Mutating a minibinder against a DUF7674 domain protein

The target, a DUF7674 domain-containing protein from Pseudomonadota: METSCREFIDVLIQHSSRMRAVYHETVDYWSPDAPPATTLFAELGDKIAEDSGAEKNGINSEVFRLIEAAMTSGNDKLVTAVATGLIEAIAARISEDEQMRQRILPRLGEQSRKHLDAWLAG

The starting binder, 64 residues long: MRRRERRRERKEEIIEFFRKKLEKFVRLKKKGVELPEQYSSFIEEFPEDSPVKEELKKIAREIV

Backbone model:
Amino acid sequence: METSCREFIDVLIQHSSRMRAVYHETVDYWSPDAPPATTLFAELGDKIAEDSGAEKNGINSEVFRLIEAAMTSGNDKLVTAVATGLIEAIAARISEDEQMRQRILPRLGEQSRKHLDAWLAG
Amino acid sequence: MRRRERRRERKEEIIEFFRKKLEKFVRLKKKGVELPEQYSSFIEEFPEDSPVKEELKKIAREIV
Repeated sequence: METSCREFIDVLIQHSSRMRAVYHETVDYWSPDAPPATTLFAELGDKIAEDSGAEKNGINSEVFRLIEAAMTSGNDKLVTAVATGLIEAIAARISEDEQMRQRILPRLGEQSRKHLDAWLAG
Repeated sequence: MRRRERRRERKEEIIEFFRKKLEKFVRLKKKGVELPEQYSSFIEEFPEDSPVKEELKKIAREIV
């Protein structure tokens, strides 16, 4: 996995036991291979949408701050993995659930929301 | 045998996952939606000799 993506994952799982659980489940499923980075990020995004859509206090707000920091990082590999994996997974979930959409959209930062809105325009 | 079958199913799932992304990317780009130019860089996540990588390259050439 590209170094910036690994570093992002390491910080993310330090701040959220739910993200850590998804990380380990994904790695176990792919073992002994490494999961593709975009696939791992999609699993994380899917969990974020599921938990945040179901509960008012689902996923820790620090997770959303870290996502926006990645999107503003200027690191093309990291931005691409977060956008194409994590944010598009969120988009897929909220496109089918308006209540989930209403709970999640206010928590996304500006660059995260920009990609999400672009992806949903189709 | 079951290990081989699981790996085949996983490869097929990954190819379909990324095919759908590429198809939507092209559809949105035709509508004038601004998306990253490096959208297909996920293909580089695969080893050079990977059959999945070769199939994704074919799909990208056909669709993009």

The site runs from target Y29 and W30, past P36 and T38, to T84, E88 and W119. The binder covers it with two helices and the loop between them. Every gain, loss and unchanged result below is a computational estimate, and the structures are likewise modelled rather than measured. Each mutant is made from, and compared with, the running best, initially the starting binder.

What do K24R, Q38V and Y39L do together? Predicted affinity falls sharply, and the mutant cannot be placed reliably. Binder Y39 had touched target T84, E88 and W119 and hydrogen-bonded to E88. Leucine cannot make that bond, which may contribute.

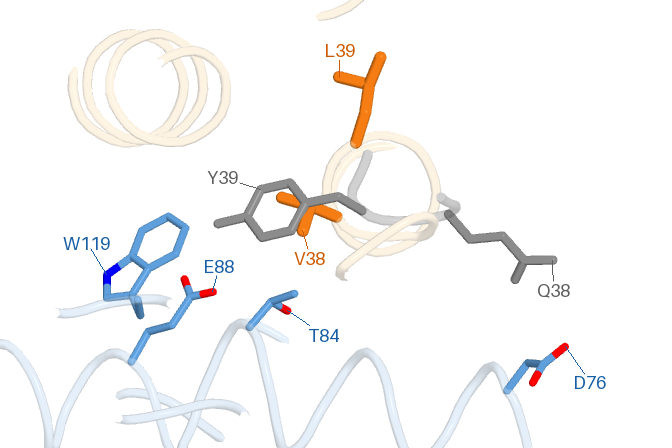
Y39L and Q38V are laid onto the earlier pose near target D76, T84, E88 and W119, with old side chains gray, new ones orange and target residues blue. Each close-up shows one of several predicted models, with close polar atoms joined by dashes; the text counts only contacts that most of the models share.

What about K24R alone? Computed binding is essentially unchanged. In helix 1, arginine keeps lysine's packing and backbone hydrogen bond with target W119, though the pose shifts. The previous loss therefore probably involves the helix 2 mutations, Q38V or Y39L.

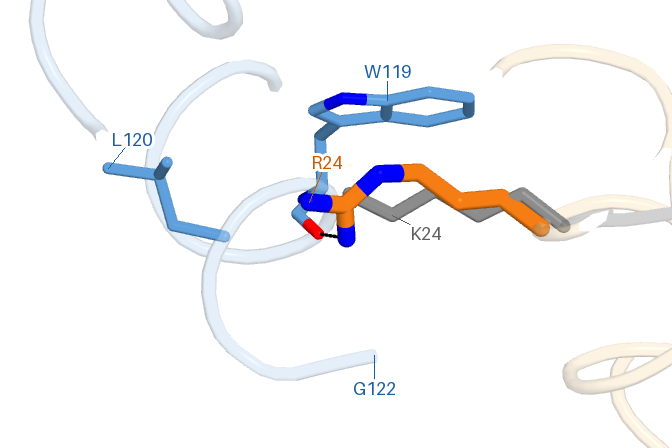
K24R is shown with target W119, L120 and G122.

How does a mutant with R10A, E13A and L28M fare? The predicted effect is strongly negative. Binder R10 had lain against target Y29 and W30, bonded to the Y29 backbone and formed a salt bridge with D33. Alanine only grazes Y29. Binder A13 loses a marginal contact and M28 still reaches target W119, so shortening residue 10 is the likeliest cause.

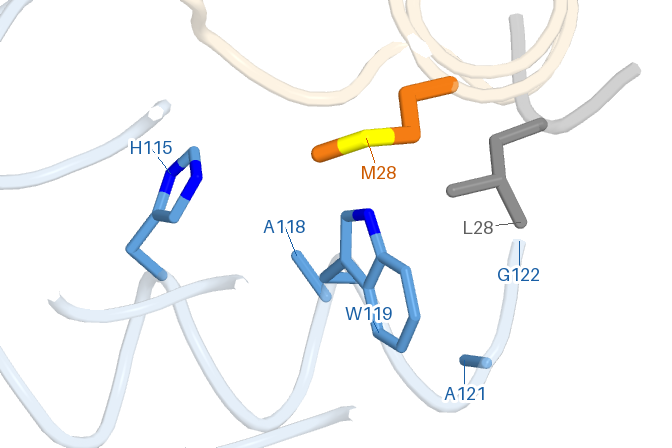
L28M is shown among target A118, W119, A121 and G122.

What follows from R10K, F18S and S41M? Computed binding goes down steeply. Of arginine's contacts, binder K10 keeps only the packing against target Y29. Binder S18 loses phenylalanine's contact with target T38, and M41 finds no lasting partner. Replacing a large ring with serine may also loosen the binder's own core, but no mutation is isolated here.

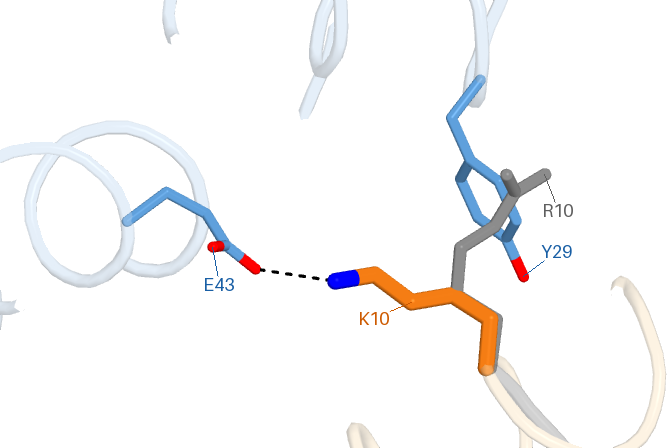
R10K is shown near target Y29 and E43, with the old binder laid onto the new pose.

What happens with R3E and F42L? The predicted effect is neutral. Binder E3 reaches target P32 and L42 settles against target T38, while binder F18 and E45 stop packing there. These gains and losses may cancel.

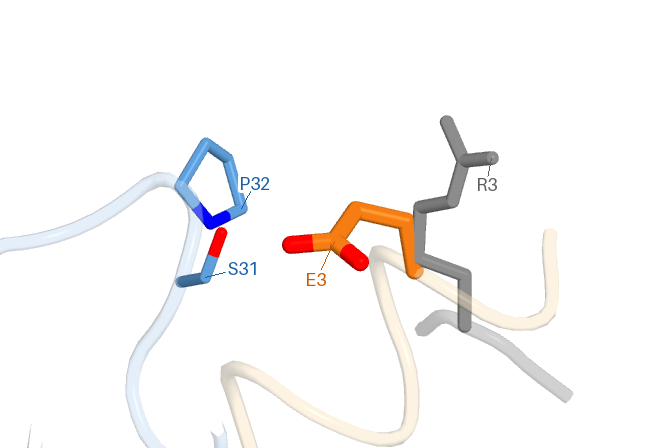
R3E is shown beside target S31 and P32.

How do K21H, L28F and F46Y affect the design? Predicted affinity drops greatly, leaving no dependable model of the complex. Binder K21 had bonded to the backbone of target T84 and paired with E88. Histidine is shorter and mostly uncharged, so it may lose both interactions, although the two bulkier replacements could also interfere.

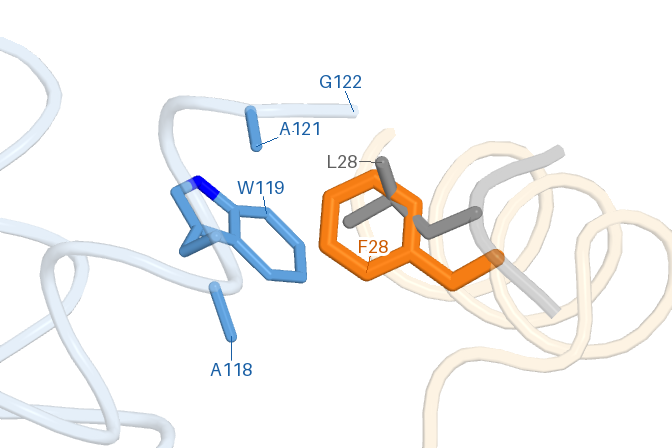
L28F is shown with target A118, W119, A121 and G122.

What results from K24R, E34D and P47T? Predicted affinity rises, and this mutant becomes the running best. Binder R24 now packs against target G122 as well as W119 and bonds to both backbones. Elsewhere, binder R10 gains backbone bonds to target W30 and S31. Since K24R alone is neutral, binder D34 or T47 may help indirectly, perhaps by adjusting helix 2, though neither holds a target contact.

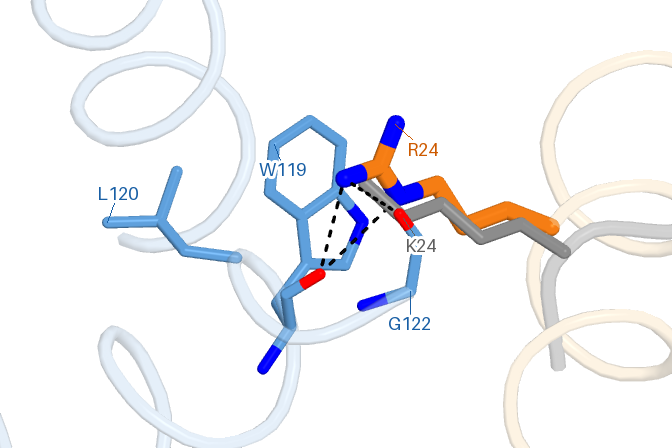
K24R is drawn beside target W119, L120 and G122.

Where do R24L, Y39A and F46N lead? Computed binding goes far down, and the binder's placement becomes uncertain. Leucine cannot reproduce arginine's hydrogen bonds to target W119 and G122, and polar asparagine replaces a ring that covered target P36 and T38. Either could matter, as could removing the binder's tyrosine.

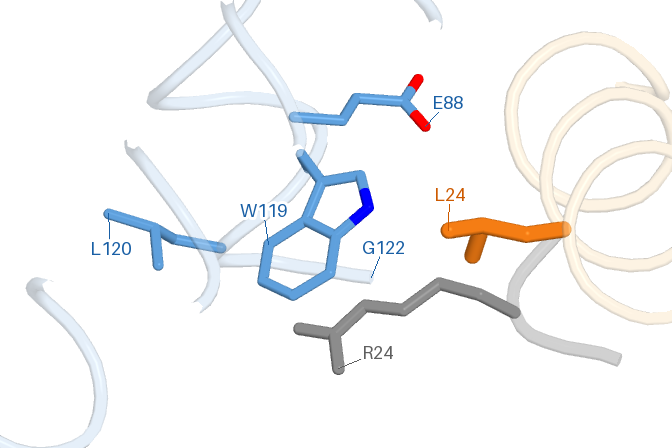
R24L is shown with target E88, W119, L120 and G122.

What do S40E and F42L do? The predicted effect is negative. Binder F42 now spans target T38 and T84, whereas leucine reaches only T38. F42L was tolerated alongside R3E, when the ring hardly met the target, so its importance may have grown. Binder E40 has no regular partner, but its added charge could also play a part.

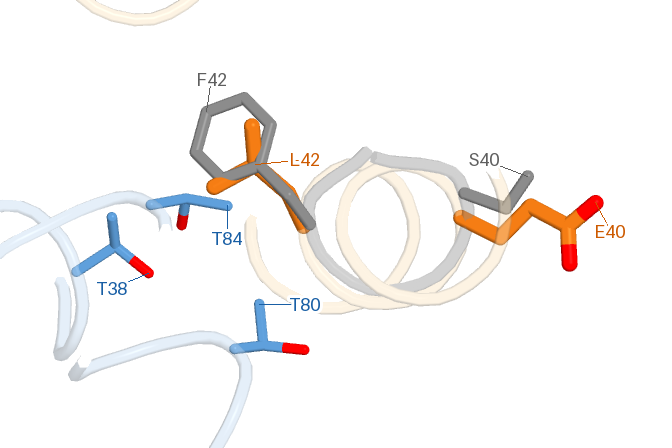
F42L and S40E are shown with target T38, T80 and T84.

How does the binder respond to V33L, L35V and Q38S? Predicted affinity falls a long way. In the binder's loop, residue 33 trades target A118 for A121, and the shorter V35 loses target H115 and A118. Binder S38 also leaves H115, so uncovering this patch is a plausible cause.

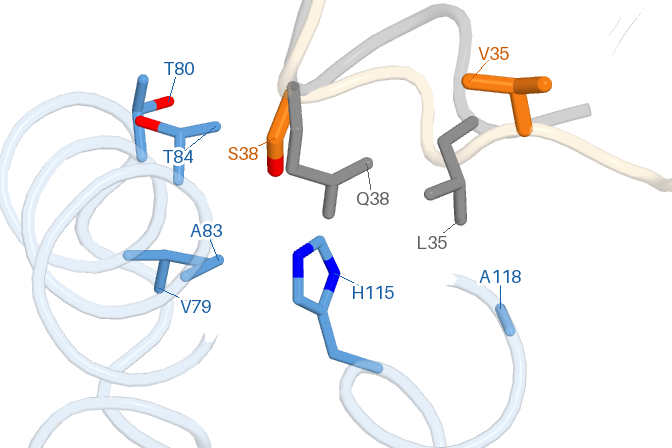
Q38S and L35V are shown with target T80, T84, H115 and A118.

What comes of pairing R10K with D49E? Computed binding goes up, and both mutations join the running best. Binder K10 gives up the salt bridge to target D33 but bonds to the backbones of Y29, W30 and S31, at a helix end where exposed carbonyls can suit a positive charge. The longer binder E49 newly touches target P36 and bonds to the A37 backbone. Either may supply the gain, and the earlier loss involving R10K now points more toward F18S or S41M.

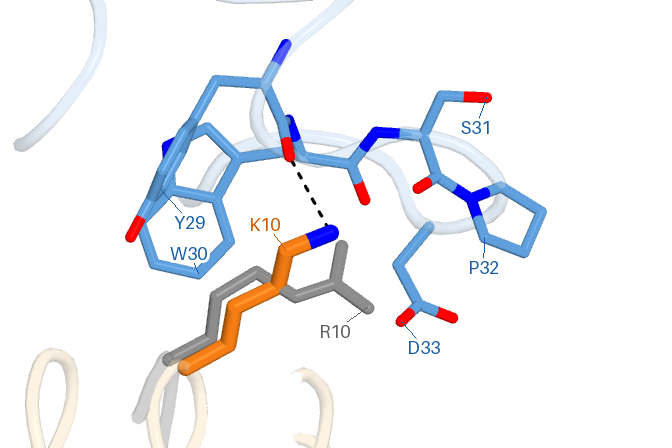
R10K is shown with target Y29, W30, S31, P32 and D33.

What changes with Q38L and E45W? Predicted affinity stays about level, so neither is kept. Binder residue 38 moves from target H115 to T80, A83 and T84. Tryptophan covers target D76, K77 and T80 but forfeits the K77 salt bridge. The added packing seems only to offset what is lost.

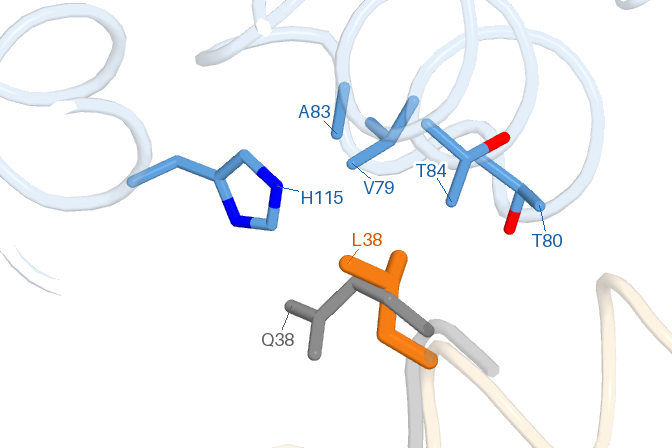
Q38L is shown among target T80, A83, T84 and H115.

How do R7I, K10I and E49Q fare? Their predicted effect is heavily negative. Binder I10 still touches target W30, but its hydrocarbon side chain cannot make lysine's hydrogen bonds. Binder Q49 merely brushes target A37, and I7 loses a faint contact with target P32. The polar interactions at positions 10 and 49 are probably what is missed.

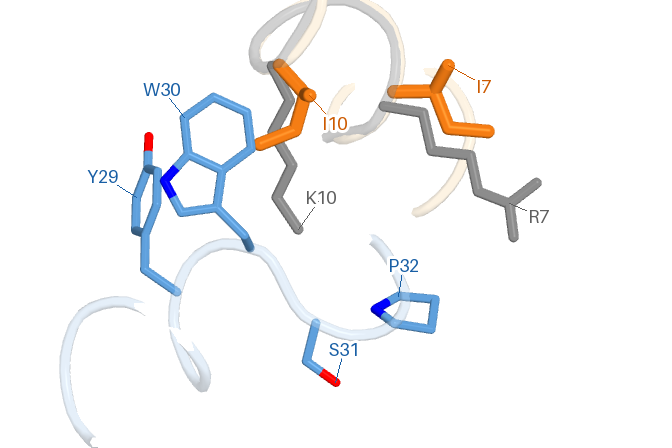
K10I and R7I are shown with target Y29, W30, S31 and P32.

What does F46Y do by itself? Computed binding holds steady, and the running best stands. Tyrosine preserves the ring's packing against target P36 and T38 and adds a hydrogen bond to T39. That bond may only repay the cost of taking a hydroxyl out of water.

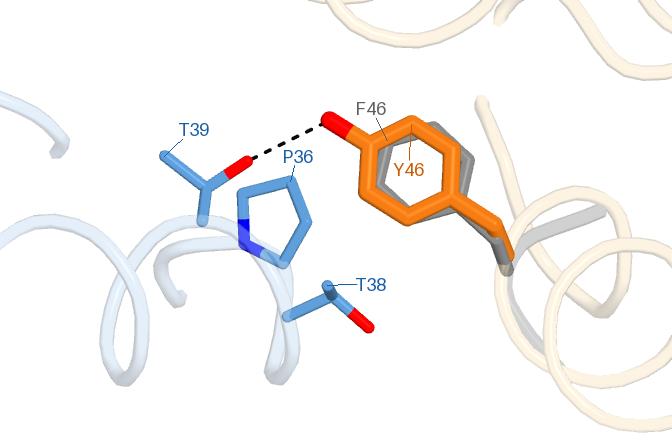
F46Y is shown beside target P36, T38 and T39.

What is the effect of Y39D with E45P? Predicted affinity plunges, and no trustworthy pose emerges. Aspartate would put a negative charge near target E88, where tyrosine made a hydrogen bond. Proline removes the salt bridge to target K77 and may distort binder helix 2. Either could account for the loss.

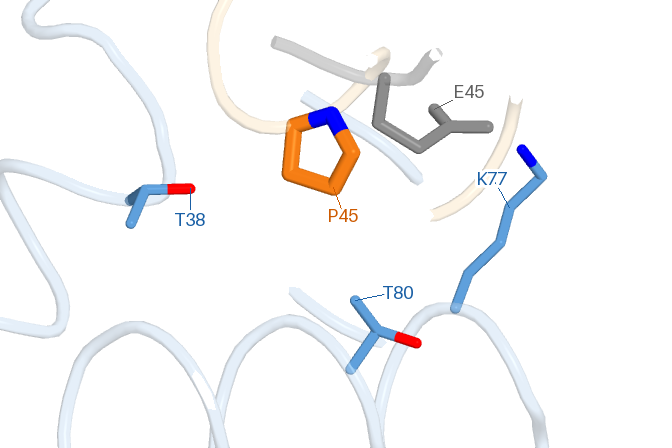
E45P is shown with target T38, K77 and T80.

What about I14L, F42I and F46M? Computed binding goes down markedly. Binder L14 retains target W30 and P36, but binder I42 loses target T38, and binder M46 loses target P36. All the replacements are hydrophobic, which suggests that the size and shape of the rings matter too.

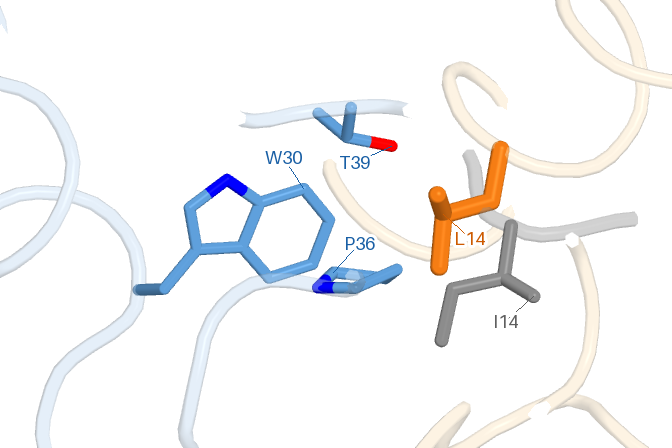
I14L is shown with target W30, P36 and T39.

What does P36S do at the start of binder helix 2? The predicted effect is positive, and the mutation is kept. Neither residue maintains a target contact here, so direct contacts do not explain the gain. Serine may let the backbone settle differently: binder L28 gains target A121 and binder S41 bonds to target T80, while binder L35 loses target A118.

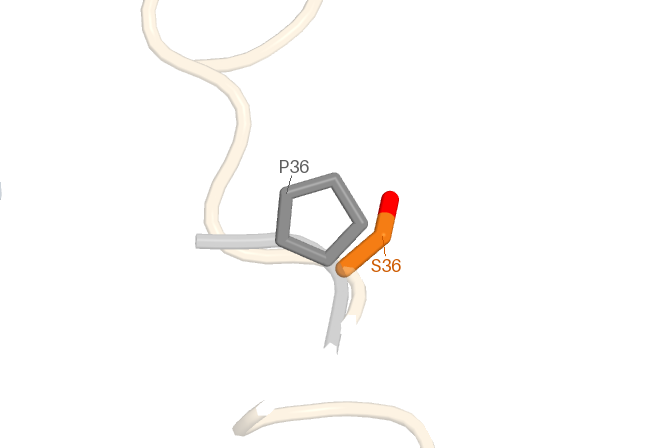
Binder P36S is shown, with no target residue close enough to draw.

The best design overall carries R10K, K24R, E34D, P36S, P47T and D49E. Its predicted affinity is far above that of the start, and its interface is modelled with confidence.

Its sequence: MRRRERRREKKEEIIEFFRKKLERFVRLKKKGVDLSEQYSSFIEEFTEESPVKEELKKIAREIV

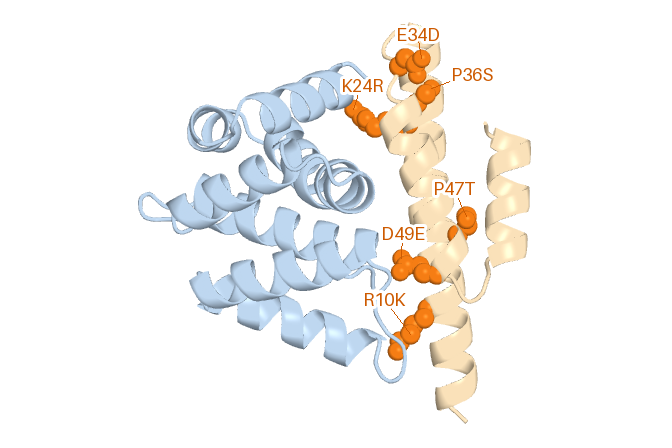
The final complex shows the target in pale blue and the binder in pale orange, with mutated side chains as orange spheres.

The predictions favor long, positively charged side chains along binder helix 1: K10 for the backbone of target Y29 to S31, K21 for target T84 and E88, and arginine or lysine at 24 for target W119. They also favor hydrophobic cover, with binder I14 on target W30, binder L28 on target W119, binder L35 on target H115, and aromatic rings at 42 and 46 around target T38. Helix 2 adds polar links from Y39, S41, E45 and E49 to target E88, T80, K77 and A37, respectively, and serine is preferred to proline at its start.

The changes to avoid, judging from mutants that combine several, are nonpolar residues at binder position 10, removal of the charge at 21 or 24, a shorter side chain at 35, proline at 45, and loss of the rings at 18, 39, 42 or 46. An extra contact does not by itself ensure a rise in predicted affinity.